# Fitting a minibinder to a redoxin surface

This site on a redoxin family protein from Bacillota mixes charged, polar and hydrophobic side chains, many of them on loops. Water already solvates the polar groups well, so a binder must compensate for the water it displaces while matching an irregular surface.

The target sequence: MQATRFNSIIDIRSVIDMEITKKGVPTSLAGSLPVIGQKAPAFKLKNLEDVYVGTETLAGKVVLLSVFPDINTRICDLQTRHFFQVASELEDVTIVNISNNTKEEFASWCATNGIDSEMLRDEDHSFADAYGIWIPEFEVLARSIFVIDQAGVLVYSEIVPEMAQEPNYEAAIAAAKNI

The starting minibinder, 72 residues long: EPPREQMTPQERRDEDAEDQHEDLYWALTPRERKRFQDFKMRWLAEHGRPDYTPAQLLLIARLFVAELRREQ

Here is the predicted structure of the unmutated complex.
């Protein structure tokens, strides 16, 4: 275990799958995470109006992807409300919310909370697969934030290590504002 | 140390109810969670939706689990 700090890059075989926790209990992500500095993986998802939104329709914009396991849970609710509240401070940033909730679940949440935010439905988990954030055990997306610049390059990525914790809002907002 | 000592008694009860609700919810299989959301949406449509407290939502979740246990 006591690998030298200078040799840790050479010995990367020790971590095969990324793990996060749910109330301290480990669970694994499936797939490979996207790489900051490279083009973000393409995606194409329906919103609540059954209109496709994704890489092509968002081209040329700074995009913040607010991703969560299930809109019907407390931390997902807080995350969605937070970005709704700060949206006016992020005038040049397009904010979209993504989970594999159904159209009916998202619509019900929006109606209950009086919030009209962009909600993209990853019902076939194609976005989760492309971004390496599928949690097979619970069949949901890992809580995460991604920021994509105007050239389609991933400039910020956070995979929240504990499902019951909020993302780092301040860092995500700073990344989106800094281009 | 949790900041729980800074909460009112009602705030602590609400947090406990929310925690218990989520524990029940995540103990369900993915298919059962979808069934629960259908059950909850039907219940709230029949009995009013915006007024439910965390304790009442927990009760609804417990009713679903009881119903689930009666099935094969």
């Amino acid at each position: 275990m006591q690998a030298t700090r200078f040799n840790s890059i050479i010995d990367i075989r020790s971590v095969i799958d990324m793990e996060i926790t749910k109330k301290g209990v480990p669970t694994s992500l499936a797939g490979s995470l996207p790489v900051i500095g490279q083009k973000a993986p393409a995606f194409k998802l329906k919103n609540l109006e059954d209109v496709y939104v994704g890489t092509e329709t968002l081209a040329g914009k700074v995009v913040l992807l607010s991703v969560f396991p299930d809109i019907n849970t407390r931390i997902c609710d807080l995350q969605t409300r937070h970005f709704f509240q700060v949206a006016s401070e992020l005038e040049d940033v397009t904010i979209v919310n993504i989970s594999n909730n159904t159209k009916e679940e998202f619509a019900s949440w929006c109606a209950t909370n009086g919030i009209d935010s962009e909600m993209l439905r990853d019902e076939d988990h194609s976005f989760a697969d492309a971004y390496g954030i599928w949690i097979p055990e619970f069949e949901v997306l890992a809580r995460s934030i991604f920021v994509i610049d105007q050239a389609g390059v991933l400039v910020y990525s956070e995979i929240v290590p504990e499902m019951a914790q909020e993302p780092n809002y301040e860092a995500a907002i700073a990344a989106a504002k800094n281009i | 140390e949790p900041p729980r000592e800074q909460m009112t008694p009602q705030e602590r009860r609400d947090e406990d109810a929310e925690d218990q609700h989520e524990d029940l919810y995540w103990a369900l299989t993915p298919r059962e969670r979808k069934r629960f959301q259908d059950f909850k949406m039907r219940w709230l449509a029949e009995h009013g939706r915006p007024d439910y407290t965390p304790a009442q939502l927990l009760l609804i979740a417990r009713l679903f689990v009881a119903e689930l246990r009666r099935e094969q």

All structures and outcomes here are computed predictions, not measurements, and real binding may differ. Each variant is compared with the template, the best design so far, and its mutations carry forward only where stated.

## Round 1: E22D

The E22D variant is predicted to gain affinity and becomes the template. In the binder's first helix, both Glu22 and Asp22 rest against target Thr73 and hydrogen-bond to the backbone of target Arg74. The shorter side chain may draw the helix closer, since binder Glu15 and Glu18 now also lie against that arginine.

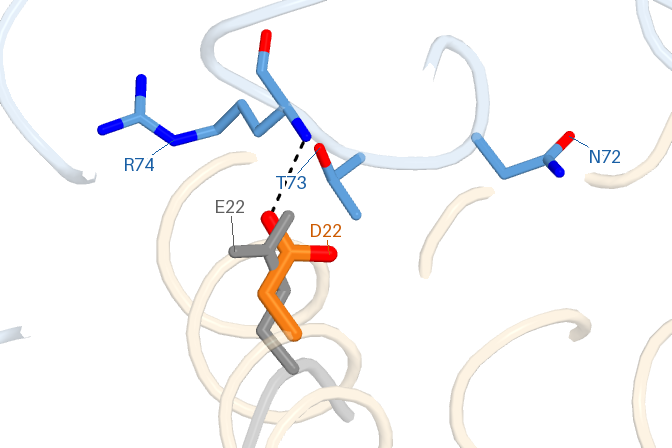
E22D beside target Asn72, Thr73 and Arg74, with the old side chain gray, the new one orange and target residues blue. Each close-up shows one of several predicted models, with close polar atoms joined by dashes; some don't hold up in repeat predictions, and the text doesn't count them.

## Round 2: D19Y and Q37L

This variant behaves in the model as a severely compromised binder. Binder Asp19 forms a salt bridge with target Arg74, whereas Tyr19 only grazes target Ile75. Leu37, like Gln37, sits against target Asn72 and Glu105. The lost charge pair is the likelier cause, though neither mutation is tested alone.

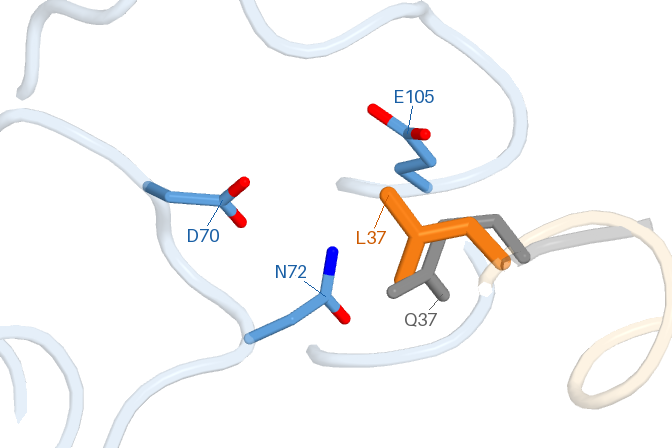
Q37L beside target Asp70, Asn72 and Glu105.

## Round 3: E15D and K40E

The prediction is that this variant probably binds less strongly. Binder Asp15 keeps the salt bridge to target Arg74 but loses the packing that the longer glutamate provides. Binder position 40 gives up a faint contact with target Asn72. Either loss could contribute.

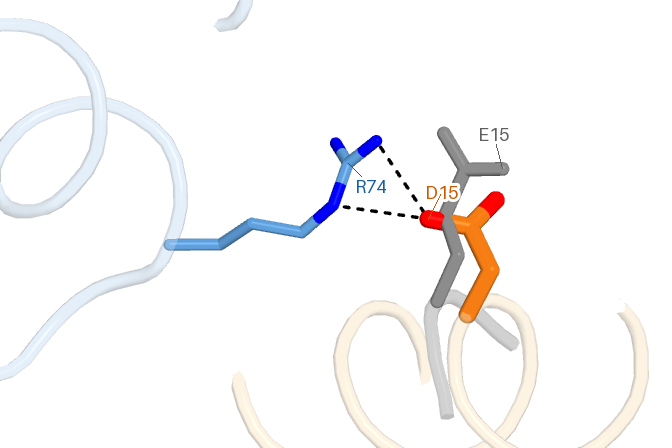
E15D beside target Arg74.

## Round 4: D19E and D22G

My expectation is that this pair greatly weakens binding. The model cannot place the variant reliably, so its contacts are unknown. Glycine removes the binder side chain that engages target Thr73 and Arg74 and tends to destabilize helices, while Glu19 may shift the salt bridge to that arginine.

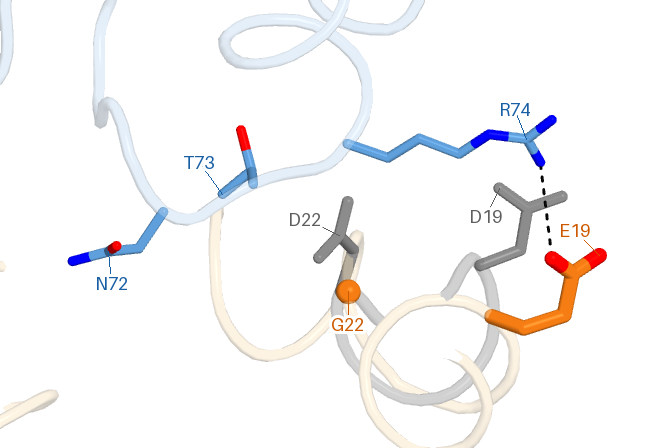
D19E and D22G with target Asn72, Thr73 and Arg74.

## Round 5: P50E

P50E leaves the binder's predicted hold about as it was. Pro50, in a binder loop, only brushes target Thr112, and Glu50 finds no lasting partner, so little seems to be at stake.

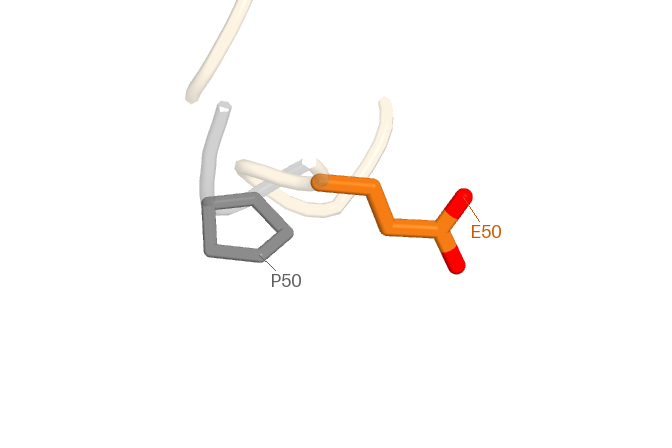
P50E, with no target residue near enough to draw.

## Round 6: Y25L

The Y25L variant is expected to roughly keep the template's affinity. Binder Tyr25 hydrogen-bonds to target Asp70 and leans on it and target Thr73, while leucine scarcely reaches either. A new contact between binder Met41 and target Glu104 may compensate, or the hydrogen bond may offer little over one to water.

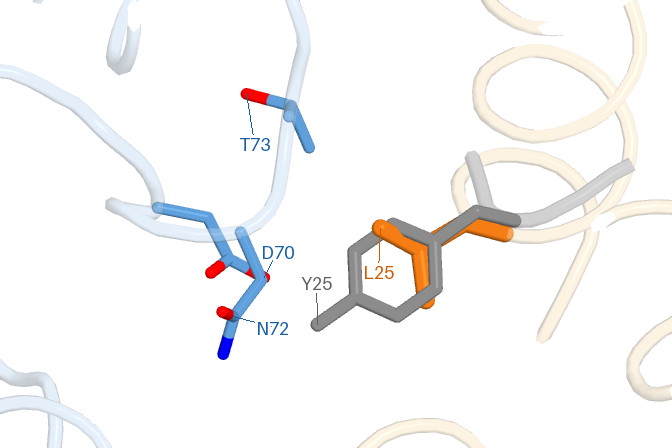
Y25L beside target Asp70, Asn72 and Thr73.

## Round 7: D19N

Variant D19N is modelled as about equivalent to the template. Binder Asn19 gives up the salt bridge, only skimming target Lys23 and Arg74. That bridge therefore looks dispensable, and its loss alone is unlikely to explain round 2. Tyrosine's bulk or Q37L may matter there instead.

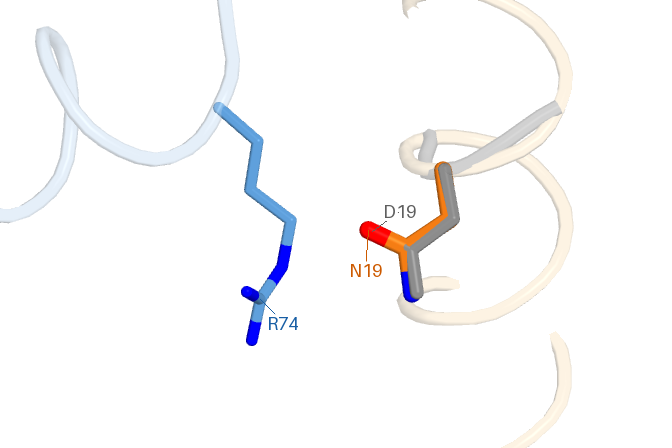
D19N beside target Arg74.

## Round 8: E67R

The E67R variant probably binds about as strongly, according to the model. On the binder's third helix, neither side chain makes a stable contact with the target, which plausibly explains why reversing the charge is tolerated.

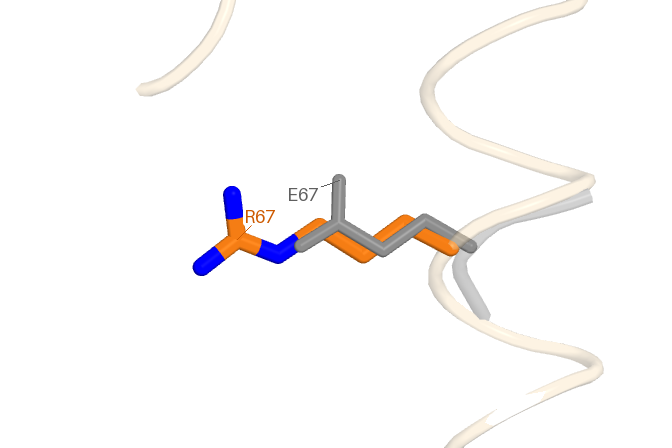
E67R, with no target residue within drawing range.

## Round 9: E15P and R33K

My guess from the prediction is that these mutations weaken binding. Binder Pro15 loses the salt bridge and packing with target Arg74, and may distort its helix. Binder Lys33 lacks the hydrogen bond that Arg33 makes to the backbone of target Phe138. A new salt bridge from binder Arg13 to target Asp77 apparently cannot compensate, perhaps because Arg13 also approaches the positive target Arg81.

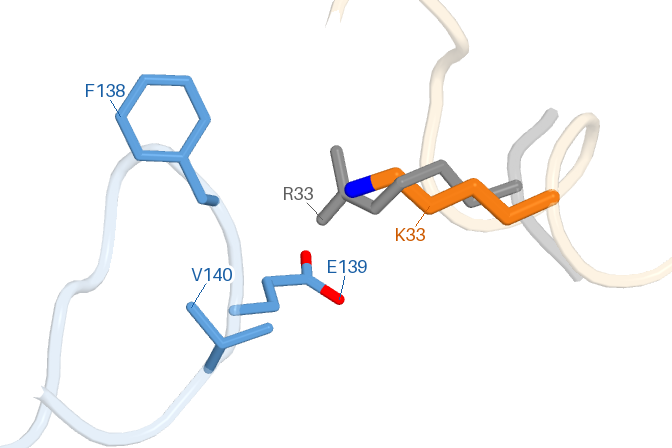
R33K beside target Phe138, Glu139 and Val140.

## Round 10: E18W and Y52A

This pair leaves the predicted hold tighter, and both mutations enter the template. Binder Glu18 lies against target Arg74 alone, whereas Trp18 covers target Thr73, Arg74 and Asp77. A broad indole ring suits the flat guanidinium group and methylene chain of arginine. Binder position 52 has no persistent target contact before or after, so tryptophan is the likelier contributor, although its effect is not isolated.

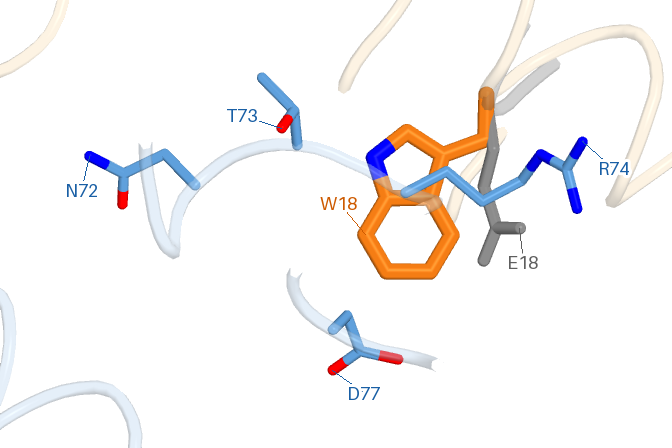
E18W beside target Asn72, Thr73, Arg74 and Asp77.

## Round 11: D23E and W26A

This variant is predicted to lose much of its affinity, and no reliable complex emerges. In the template, binder Trp26 nestles among target Lys22, Pro69, Asp70, Thr73, Phe138, Val140 and Met163, a space that alanine cannot fill. Lengthening binder Asp23 may also disturb its salt bridge with target Lys23.

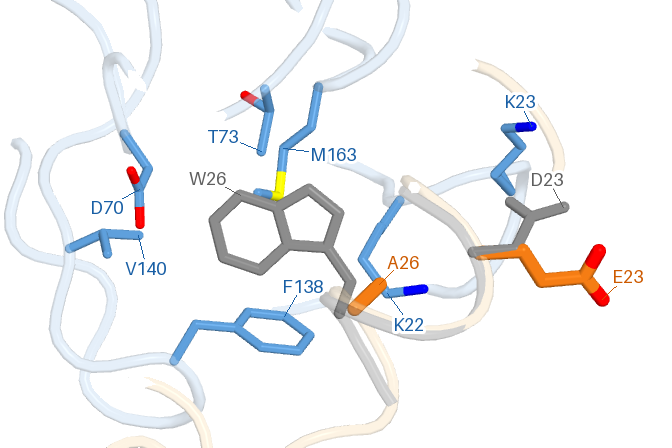
W26A and D23E laid onto the earlier design's pose, with target residues including Lys22, Lys23, Phe138, Val140 and Met163.

## Round 12: E1K and E15Y

This variant behaves as a far poorer binder in the model, and its placement is uncertain. In the template, binder Glu1 and Glu15 both form salt bridges with target Arg74, and Glu1 also contacts target Leu78 and Glu166. Removing both acids and adding a positive charge plausibly makes the arginine's surroundings much less favorable.

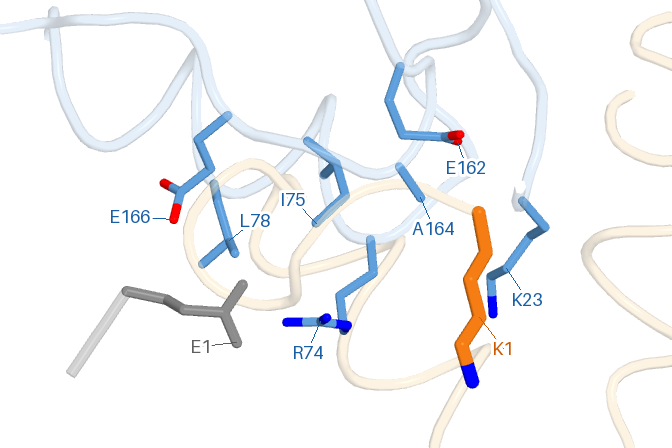
E1K laid onto the earlier design's pose, with target residues including Arg74, Leu78 and Glu166.

## Round 13: D22N and D51P

By prediction, this variant probably binds far less strongly, with no trustworthy bound arrangement to inspect. Binder Asp22 meets the target backbone at Arg74, where a helix begins. Such sites favor negative charge, which asparagine lacks. However, proline could also reshape the binder loop where Asp51 touches target Thr112.

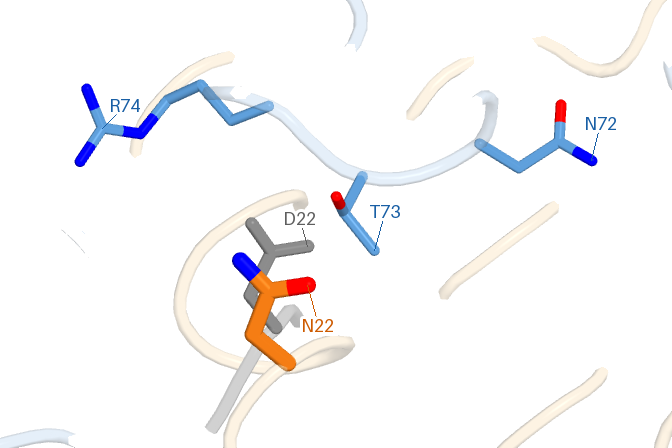
D22N with target Asn72, Thr73 and Arg74.

## Round 14: E15D and D22L

I expect these mutations to weaken binding sharply. Binder Leu22 still touches target Thr73, but its side chain cannot hydrogen-bond to the backbone of target Arg74, and binder Asp15 again keeps only its salt bridge. The disruption appears to spread: binder Trp18 loses target Thr73 and Asp77, and binder Asp19 loses its bridge.

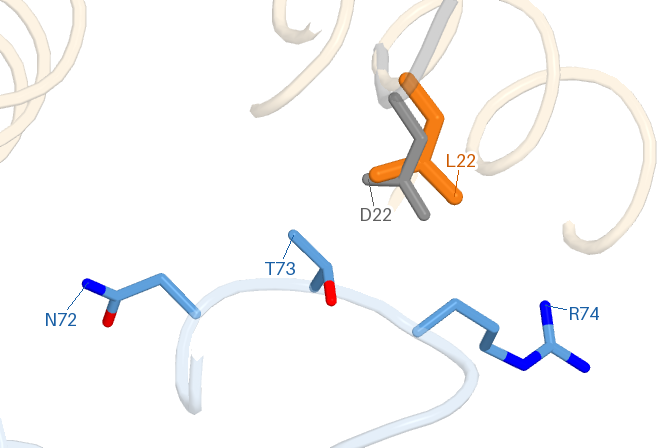
D22L beside target Asn72, Thr73 and Arg74.

## Round 15: P30A and Q37F

These mutations leave the computed hold tighter, and both join the template. In the binder's second helix, Gln37 rests on target Asn72, whereas Phe37 lies across target Glu104, Glu105 and Ser108. Even polar residues offer carbon surfaces to a ring. Binder Ala30 keeps contact with target Glu139, lets go of target Phe138 and may let the helix settle differently. Binder Tyr25 also gains a hydrogen bond to target Asn72. Either mutation could drive the gain.

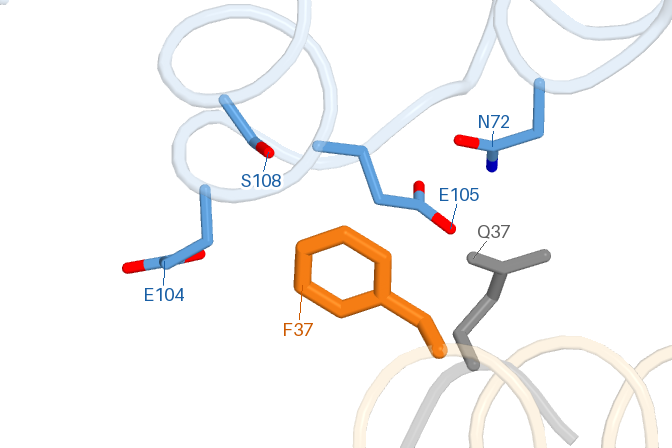
Q37F beside target Asn72, Glu104, Glu105 and Ser108.

## Round 16: F39Y and D51S

This variant is predicted to keep about the same affinity. Binder position 39 has no sustained target contact with either ring, and binder Ser51 touches target Thr112 as Asp51 does, suggesting that this contact needs no charge.

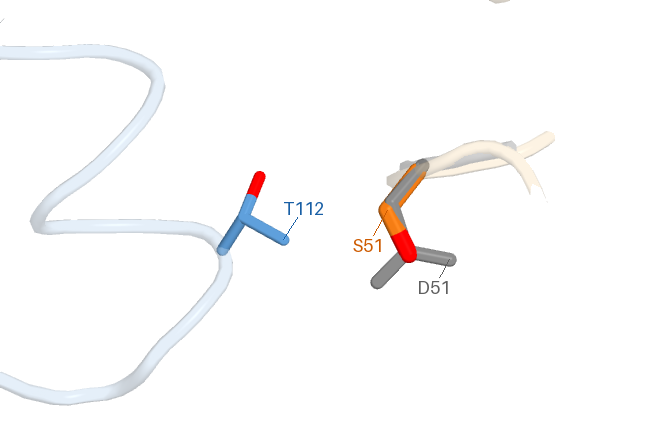
D51S beside target Thr112.

## Round 17: W26Q

Variant W26Q is modelled as a badly compromised binder. Binder Gln26 retains only target Lys22, through packing and a backbone hydrogen bond, and loses the rest of the pocket. This single mutation isolates the importance of Trp26, and together with round 11 it suggests a need for a large hydrophobic surface.

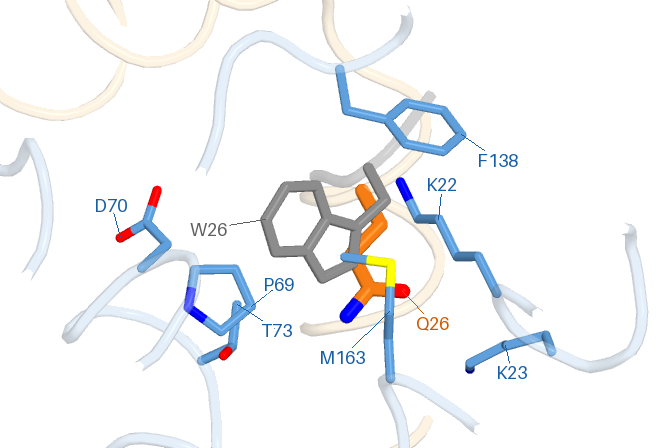
W26Q with target residues including Lys22, Pro69, Asp70, Thr73, Phe138 and Met163.

## What this target wants

The best design is the round 15 variant, which carries E18W, E22D, P30A, Q37F and Y52A. It is predicted to bind far better than the start, through a confidently modelled interface.

Its sequence: EPPREQMTPQERRDEDAWDQHDDLYWALTARERKRFFDFKMRWLAEHGRPDATPAQLLLIARLFVAELRREQ

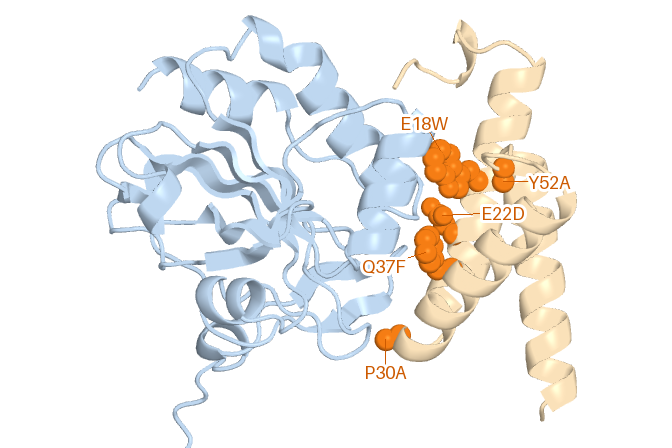
The final complex, with the target pale blue, the binder pale orange and side chains that differ from the start as orange spheres.

The predictions favor a first helix with tryptophan at binder position 26, filling the pocket by target Phe138, Val140 and Met163, and aspartate at 22, meeting the backbone of target Arg74. Around that arginine's side chain, they favor binder Trp18 and acids, particularly Glu15. On the second helix, the preferred design sets Arg33 against the backbone of target Phe138 and, in combination with Ala30, lays Phe37 across the target helix bearing Glu105. The evidence for binder positions 15, 18, 30, 33 and 37 comes from paired mutations and is less certain.

The predictions argue against shrinking binder Trp26, removing the carboxylate at 22, stripping several acids from around target Arg74, or putting glycine or proline into the first helix's binding face. Binder positions 25, 39, 50 and 67 tolerate the substitutions tried, as do 19 with asparagine and 51 with serine, so a contact seen in a model is not necessarily one the binder depends on.